Researcher: The target is PilT protein domain protein, from a bacterium of the candidate phyla, and the sequence may be only one domain of it. The binder is a 90-residue minibinder.
Target sequence: MIRVVLDTNVLITAFKDEYSYQKQIIDEAIKGNIQAFANNQTLRENSFILKKLIHDTEYQKELDRFLRQVNIVQNKRKVHIVSDPEDNKILESALEAKADYLITEDKALLELKKVSGVKIVEPADFWVGYQESTGNDPWKKWVSFVAGDRNGKN
Starting binder: MEIEPREYKPGEKAPDLKDLAVNGELQVMEEEDYKIEYVELEEGESIIRFYVREGGKFVPVVDLRAKVESLLDAKKLISKIFMYVEKYFQ

Structure prediction before any mutation:
Amino acid sequence: MIRVVLDTNVLITAFKDEYSYQKQIIDEAIKGNIQAFANNQTLRENSFILKKLIHDTEYQKELDRFLRQVNIVQNKRKVHIVSDPEDNKILESALEAKADYLITEDKALLELKKVSGVKIVEPADFWVGYQESTGNDPWKKWVSFVAGDRNGKN
Amino acid sequence: MEIEPREYKPGEKAPDLKDLAVNGELQVMEEEDYKIEYVELEEGESIIRFYVREGGKFVPVVDLRAKVESLLDAKKLISKIFMYVEKYFQ
């Protein structure tokens, strides 16, 4: 099962934009198809921020489901790979979790590409690769849509 | 999303995409029941052409002109489109 750490902005986007790659990733974590990891401090800060931003009752229920699925790690070592201390904390969590992916839009993290087996990717890159590996290839879905229904594009 | 579709009618011939490519390169992905052609144009635009197999041969169905700079970016765009399509029809 794929192991991931999600940057805070990925979580914010997931619970604010239902048409986002971030939302798709979070939905898979809620279903238990992806293992999400976070440290306890980061998780509490994210939960606090998200609860202030989310007013829709159904989205609040989804946040609670995600928080129940998240696996807690304890950061046992400090890293100083990038300049932003908060980015180093997320990287520490990814390393401690032995994550397959760190999913972020932060350019400084993305430029690292890979650290100690952790691949650092944008949400879109992760999601499209996940669709390919799980039989939901976007090309095939599009072709089936246009071939099976030729009464126009939606 | 900035997408300009151009649909092909049955039997309609499509112009050769390689002649339009700014770098002279045509990328082709072929599967059993579909084919995709991709070329880059000027100013960050590209054309993605979709073919389906009909009567034992691939026929063009639609070209998408969009501001994407790679086949991977085009795939991301299609993935995003289906987020809207699936929610609209569900």
What does the site look like?

Modeller: It is mostly helical. The target offers aromatic residues (Tyr19, Tyr21, Trp139, Trp142, Phe145), acids (Glu18, Asp125, Glu132) and a few bases, among them Lys141 and Arg150. Every structure and binding effect discussed here is computed; nothing is measured.

Researcher: And how does the starting binder meet it?

Modeller: Mainly through its long C-terminal helix. In the model, binder Lys75 pairs with target Glu132 and Asp137, Lys76 with Asp125, and Glu86 with Lys141. Binder Phe82 sits against Trp142 and Phe145, and Met83 against Tyr19, Tyr21 and Gln24. From the strands, Met29, Tyr34 and Ile36 cover Trp139.

Researcher: Take Glu7→Arg, in the binder's first strand. Which way does binding go?

Modeller: No directional change is predicted, so the starting design remains the incumbent. Glu7 only grazes target Lys153, while Arg7 forms a salt bridge with Asp149. The swapped charge finds a partner, but that pair seems to add little here.

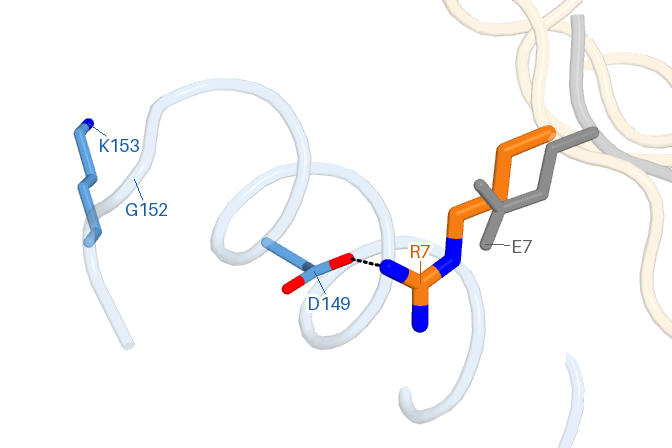
Glu7→Arg, with the old side chain in gray, the new one in orange and target residues Asp149, Gly152 and Lys153 in blue. Only one of the repeated predictions is pictured each time, with dashes for its possible hydrogen bonds; a bond that most other predictions lack is treated as absent in the text.

Researcher: Next is Pro5→Val, in the same strand. Is binding worse or better?

Modeller: Neither; it is predicted to be unchanged, and the incumbent stays. Neither Pro5 nor Val5 holds a steady contact with the target, so the swap probably has little to act on.

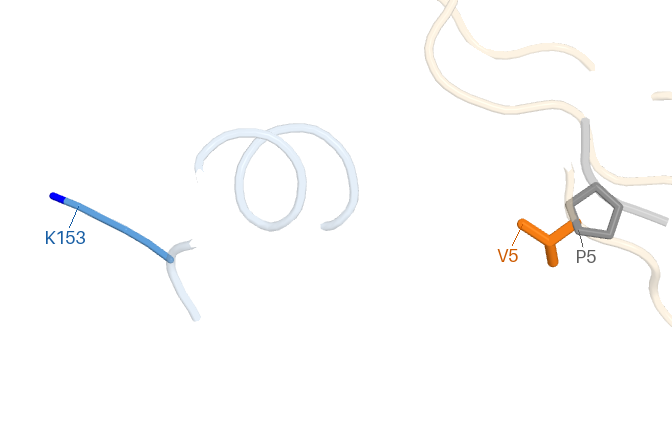
Pro5→Val, with target residue Lys153.

Researcher: What verdict would you give Ile81→Gly, in the middle of the helix?

Modeller: Favourable; predicted binding goes up, and this design becomes the incumbent. Ile81 touches Trp142 only lightly, and Gly81 touches nothing steadily. The gain appears elsewhere, as the whole pose shifts. Binder Met29 trades Trp139 for Trp142 and Phe145, Gln27 reaches Phe145, and Tyr34 lets go of Trp139 and Lys140. Glycine usually loosens a helix, so this is not an obvious gain. Perhaps removing the bulk lets the binder settle differently.

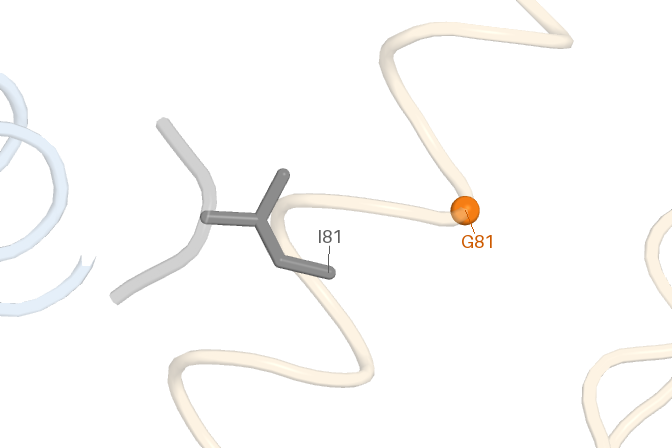
Ile81→Gly, with the old binder laid onto the new pose and no target residue close enough to be drawn.

Researcher: On that new incumbent, Met83→Gln changes a helix residue facing the target. Which direction does binding take?

Modeller: It is predicted to deteriorate, so Met83 stays. Met83 lies against target Tyr19, Ser20, Tyr21 and Gln24; Gln83 keeps only Gln24. The pose moves too, and Phe82 loses Trp139 while Lys87 loses Tyr19. A polar amide is probably a poorer match than a greasy side chain for a spot lined by two tyrosines.

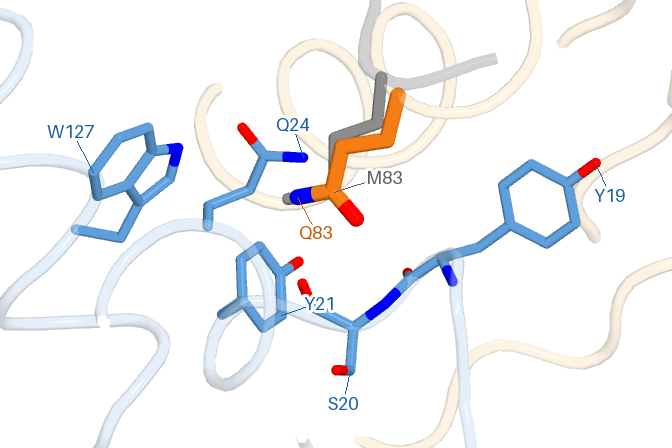
Met83→Gln, with target residues Tyr19, Ser20, Tyr21, Gln24 and Trp127.

Researcher: Is binding better or worse with Ser70→Asn, in the loop before the helix?

Modeller: Neither; the prediction is flat, and the incumbent is kept. Ser70 has no steady target contact, and Asn70 merely grazes Arg150. Such a slight touch likely counts for little.

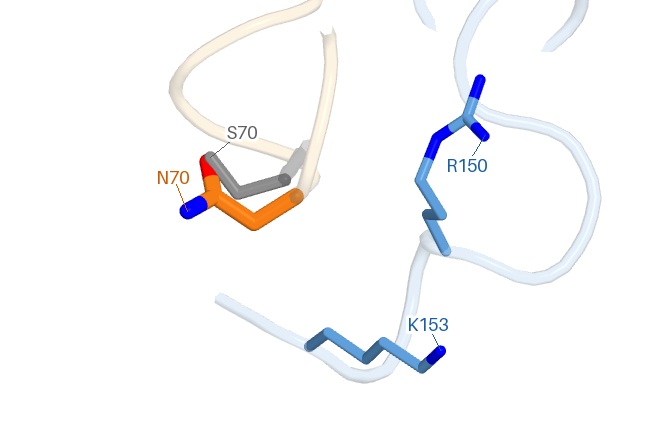
Ser70→Asn, with target residues Arg150 and Lys153.

Researcher: Now three mutations at once: Glu7→Asn in strand 1, Val28→Ala in strand 2 and Glu86→Ala in the helix. Your verdict?

Modeller: Unfavourable; predicted binding drops heavily, and the design is dropped. In the incumbent all three residues make only light contacts: Glu7 with Tyr19, Val28 with Phe145 and Glu86 with Trp139. The variant cannot be placed on the target with any confidence, so there are no new contacts to compare. The mutations arrive together, and the blame cannot be divided among them.

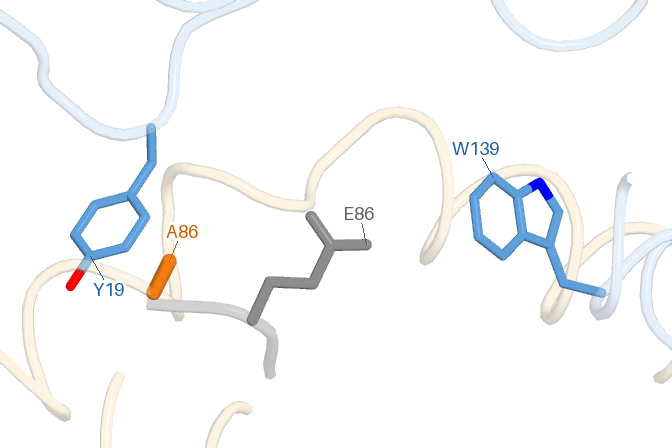
Glu86→Ala, with the variant laid onto the earlier design's pose and target residues Tyr19 and Trp139.

Researcher: For Lys75→Asp, near the start of the helix, which way does binding move?

Modeller: Sharply down, by prediction, so Lys75 stays. Lys75 rests on target Val128, Glu132 and Val143 and forms a salt bridge with Glu132. Asp75 still meets the two valines but loses Glu132 altogether. The likely reason is charge: an acid now sits where a base was paired with an acid.

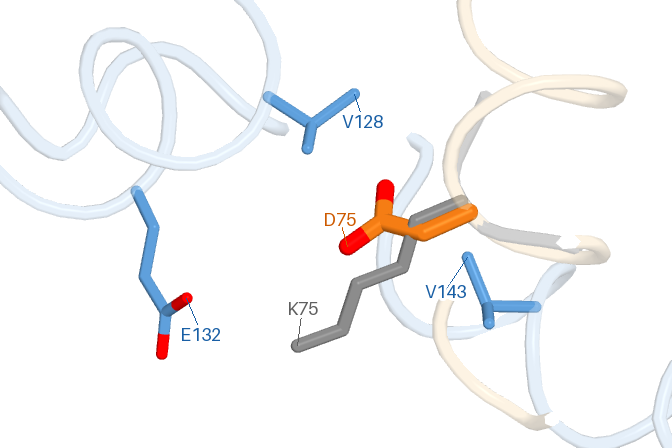
Lys75→Asp, with target residues Val128, Glu132 and Val143.

Researcher: Is Phe82→Pro, further along the helix, better or worse for binding?

Modeller: Worse, and by a large predicted margin; the incumbent holds. Phe82 lies against target Trp139. With Pro82, the model finds no trustworthy placement. Proline disrupts the backbone hydrogen bonding of a helix, so the damage may come from the binder's own shape as much as from the lost aromatic contact.

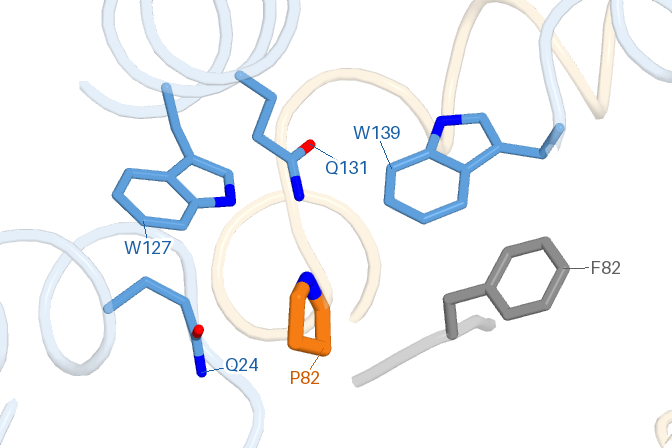
Phe82→Pro, with the variant laid onto the earlier design's pose and target residues Gln24, Trp127, Gln131 and Trp139.

Researcher: And Leu77→Phe, also in the helix? What is the verdict?

Modeller: Unfavourable; predicted binding falls a long way, and Leu77 is retained. Both Leu77 and Phe77 only graze target Tyr21, so the local contact explains nothing. What changes is the pose: Met29 leaves Trp142 and Phe145 for Trp139, Gln27 loses Phe145, and Tyr34 picks up Trp139 and Val143. The larger ring may not fit where leucine does, but the contacts do not prove it.

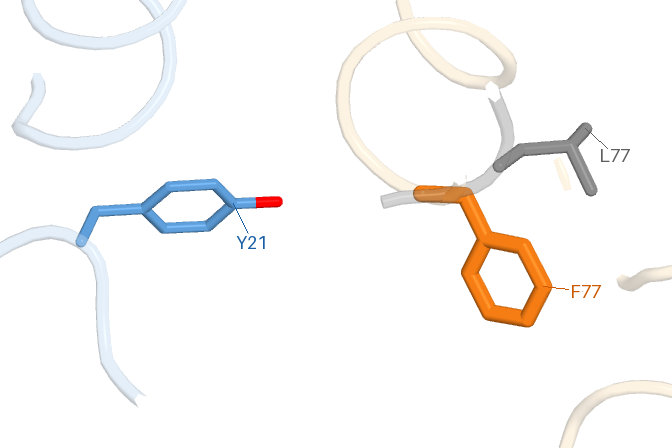
Leu77→Phe, with the old binder laid onto the new pose and target residue Tyr21.

Researcher: Another triple, all in the helix: Leu72→Phe, Ala74→Ile and Lys76→Glu. Which direction?

Modeller: Strongly downward in the prediction, so none is carried forward. In the incumbent, Leu72 brushes Asp125, and Ala74 lies against Val146 and Ala147. Lys76 forms a salt bridge with Asp125, while its backbone hydrogen-bonds to Tyr21. The variant has no reliable pose. Glu76 would put an acid near Asp125, a plausible problem, but nothing here separates it from the other two mutations.

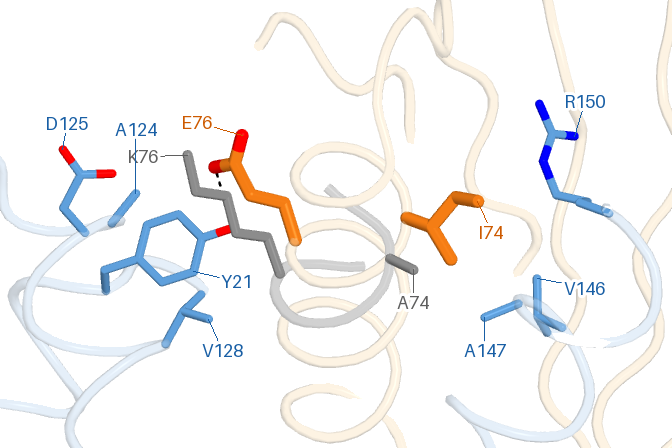
Lys76→Glu and Ala74→Ile, with target residues Tyr21, Ala124, Asp125, Val128, Val146, Ala147 and Arg150.

Researcher: Is binding worse or better with Tyr84→Val, on the helix beside target Tyr19?

Modeller: Neither; it is predicted to hold level, and the incumbent keeps Tyr84. The contact with Tyr19 thins to a light touch. The pose also shifts: Glu31 loses its salt bridge with Lys141, while Tyr38 gains Trp142 and Leu71 gains Trp139. Those losses and gains may roughly cancel.

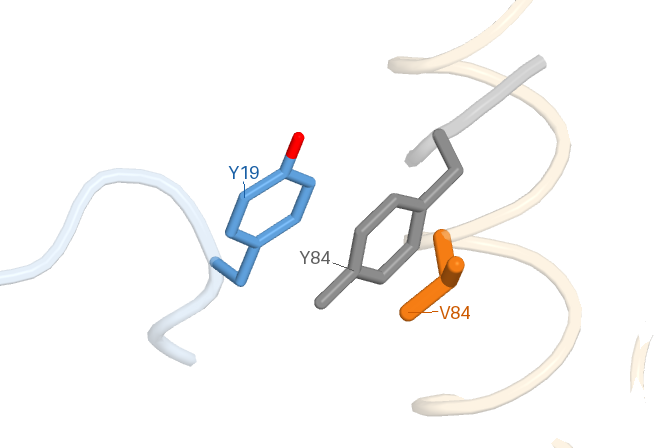
Tyr84→Val, with target residue Tyr19.

Researcher: What about Lys87→Ala, near the end of the helix?

Modeller: The verdict is unfavourable, with a large predicted loss, so Lys87 remains. Lys87 touches target Glu18 and Tyr19; Ala87 keeps Tyr19 but not Glu18. Elsewhere, Glu31 loses its salt bridge with Lys141, and a new one between Lys75 and Asp137 does not make up for the damage. Losing a positive charge beside Glu18 is a likely contributor.

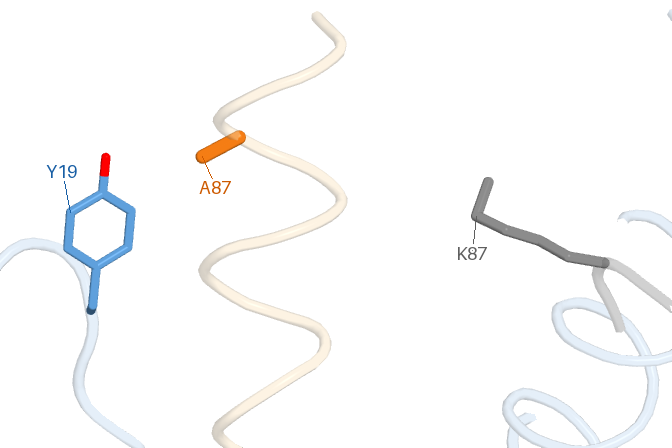
Lys87→Ala, with the old binder laid onto the new pose and target residue Tyr19.

Researcher: Gln27→Glu puts an acid in strand 2. Where does binding go?

Modeller: Far down, according to the prediction, and Gln27 stays. Gln27 lies against target Phe145, whereas Glu27 has no steady contact. Met29 swings back to Trp139, and Glu31 again loses Lys141. The two side chains are nearly the same size, so the added negative charge is the likelier culprit.

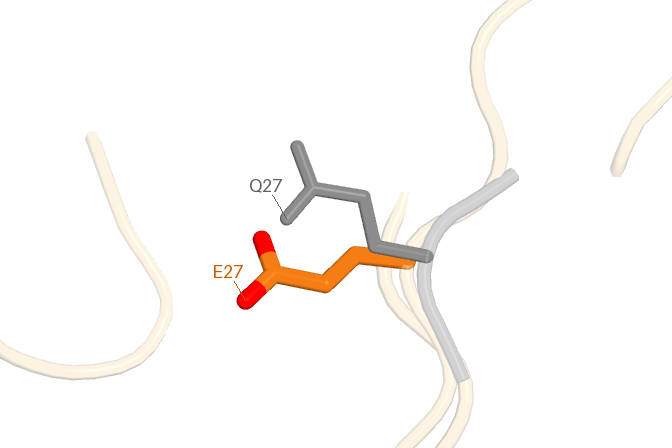
Gln27→Glu, with the old binder laid onto the new pose and no target residue close enough to be drawn.

Researcher: Back to position 82, this time with Phe82→Met. Better or worse?

Modeller: Better, by prediction, and it becomes the incumbent, alongside Gly81. Phe82 sits on target Trp139; Met82 sits on Pro138 instead, and Lys75 now reaches Trp139. Methionine stays nonpolar but is more flexible than phenylalanine, which may suit this crowded patch.

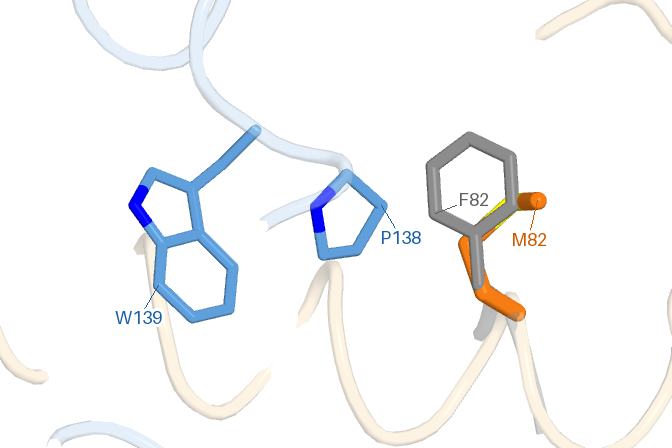
Phe82→Met, with target residues Pro138 and Trp139.

Researcher: With Met82 in place, what verdict does Tyr84→Ile get?

Modeller: Unfavourable; predicted binding falls steeply, and Tyr84 is kept. Ile84 still rests on target Tyr19, but the salt bridge between Lys87 and Glu18 disappears. That lost charge pair may matter. Why valine is tolerated here and isoleucine is not, the contacts do not settle, and the two are tried on different incumbents.

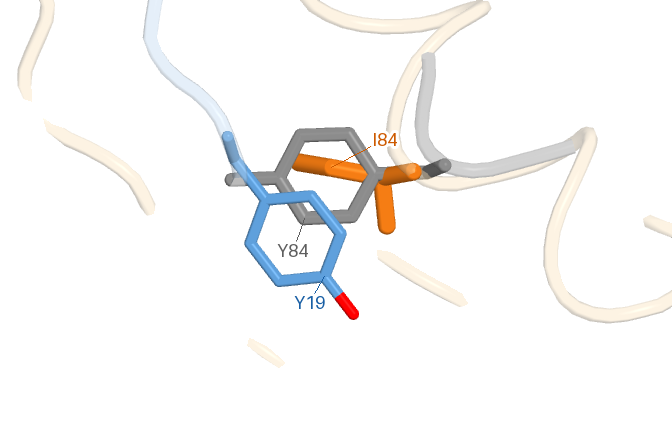
Tyr84→Ile, with target residue Tyr19.

Researcher: Consider three together: Gln27→Lys in strand 2, with Ala74→Leu and Met83→Ile in the helix. Which way?

Modeller: Binding is predicted to improve, and all three are carried forward. Gln27 gives up Phe145, while the Lys27 side chain hydrogen-bonds to the backbone of target Val146. Leu74 stays on Val146, as Ala74 did. Ile83 keeps Tyr19 and Gln24 but drops Ser20 and Tyr21. Lys87 also gains contact with Glu18. The nonpolar replacements look compatible with the site, but the credit belongs to the set.

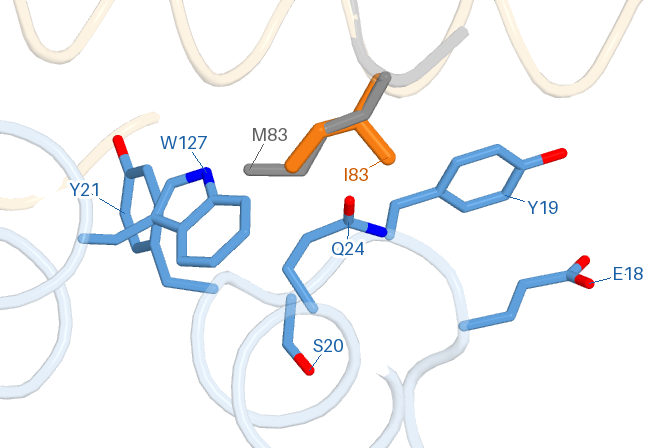
Met83→Ile, with target residues Glu18, Tyr19, Ser20, Tyr21, Gln24 and Trp127.

Researcher: So which design stands as the overall best?

Modeller: That one. It carries Gln27→Lys, Ala74→Leu, Ile81→Gly, Phe82→Met and Met83→Ile, and is predicted to bind far better than the starting design, with a confidently modelled interface.
Final binder: MEIEPREYKPGEKAPDLKDLAVNGELKVMEEEDYKIEYVELEEGESIIRFYVREGGKFVPVVDLRAKVESLLDLKKLISKGMIYVEKYFQ

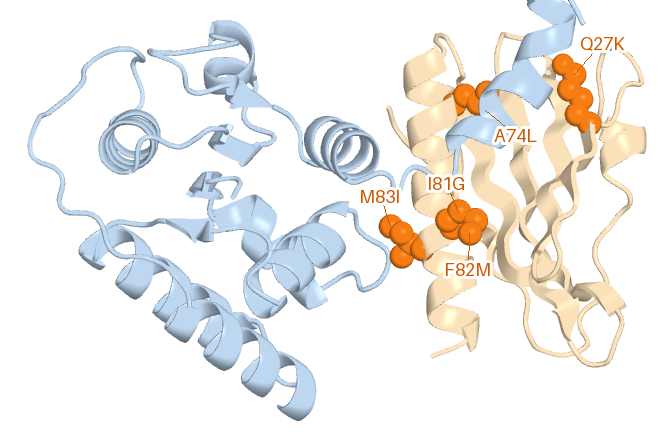
The whole final complex, with the target in pale blue, the binder in pale orange and the side chains that differ from the start as orange spheres.

Researcher: What does this target want from a binder?

Modeller: The predictions favor a helix with positive charges facing the target's acids. Lys75 belongs near Glu132, where aspartate fails badly, and Lys87 near Glu18, where alanine does. Lys76 pairs with Asp125 and looks worth keeping, though glutamate there is tried only in company.

Researcher: And the nonpolar positions?

Modeller: Position 82 favors flexible, nonpolar methionine over phenylalanine, and proline should be avoided. Position 83 prefers methionine to glutamine; isoleucine is promising, but arrives with two other mutations. The same doubt covers leucine at 74. Glycine helps at 81, and leucine at 77 should not become phenylalanine. At 84, tyrosine is the safe choice: valine is neutral, isoleucine strongly unfavourable.

Researcher: What about the strands?

Modeller: At 27, avoid glutamate; glutamine works, and lysine is part of a successful set. In the final model Met29, Tyr34 and Ile36 cover target Trp142, while Glu31 pairs with Lys141 and Glu40 with Arg150. Those five are never mutated here, so keeping them is a sensible default, not a tested rule. Pro5→Val, Glu7→Arg and Ser70→Asn change little, which suggests effort is better spent on the helix face and position 27.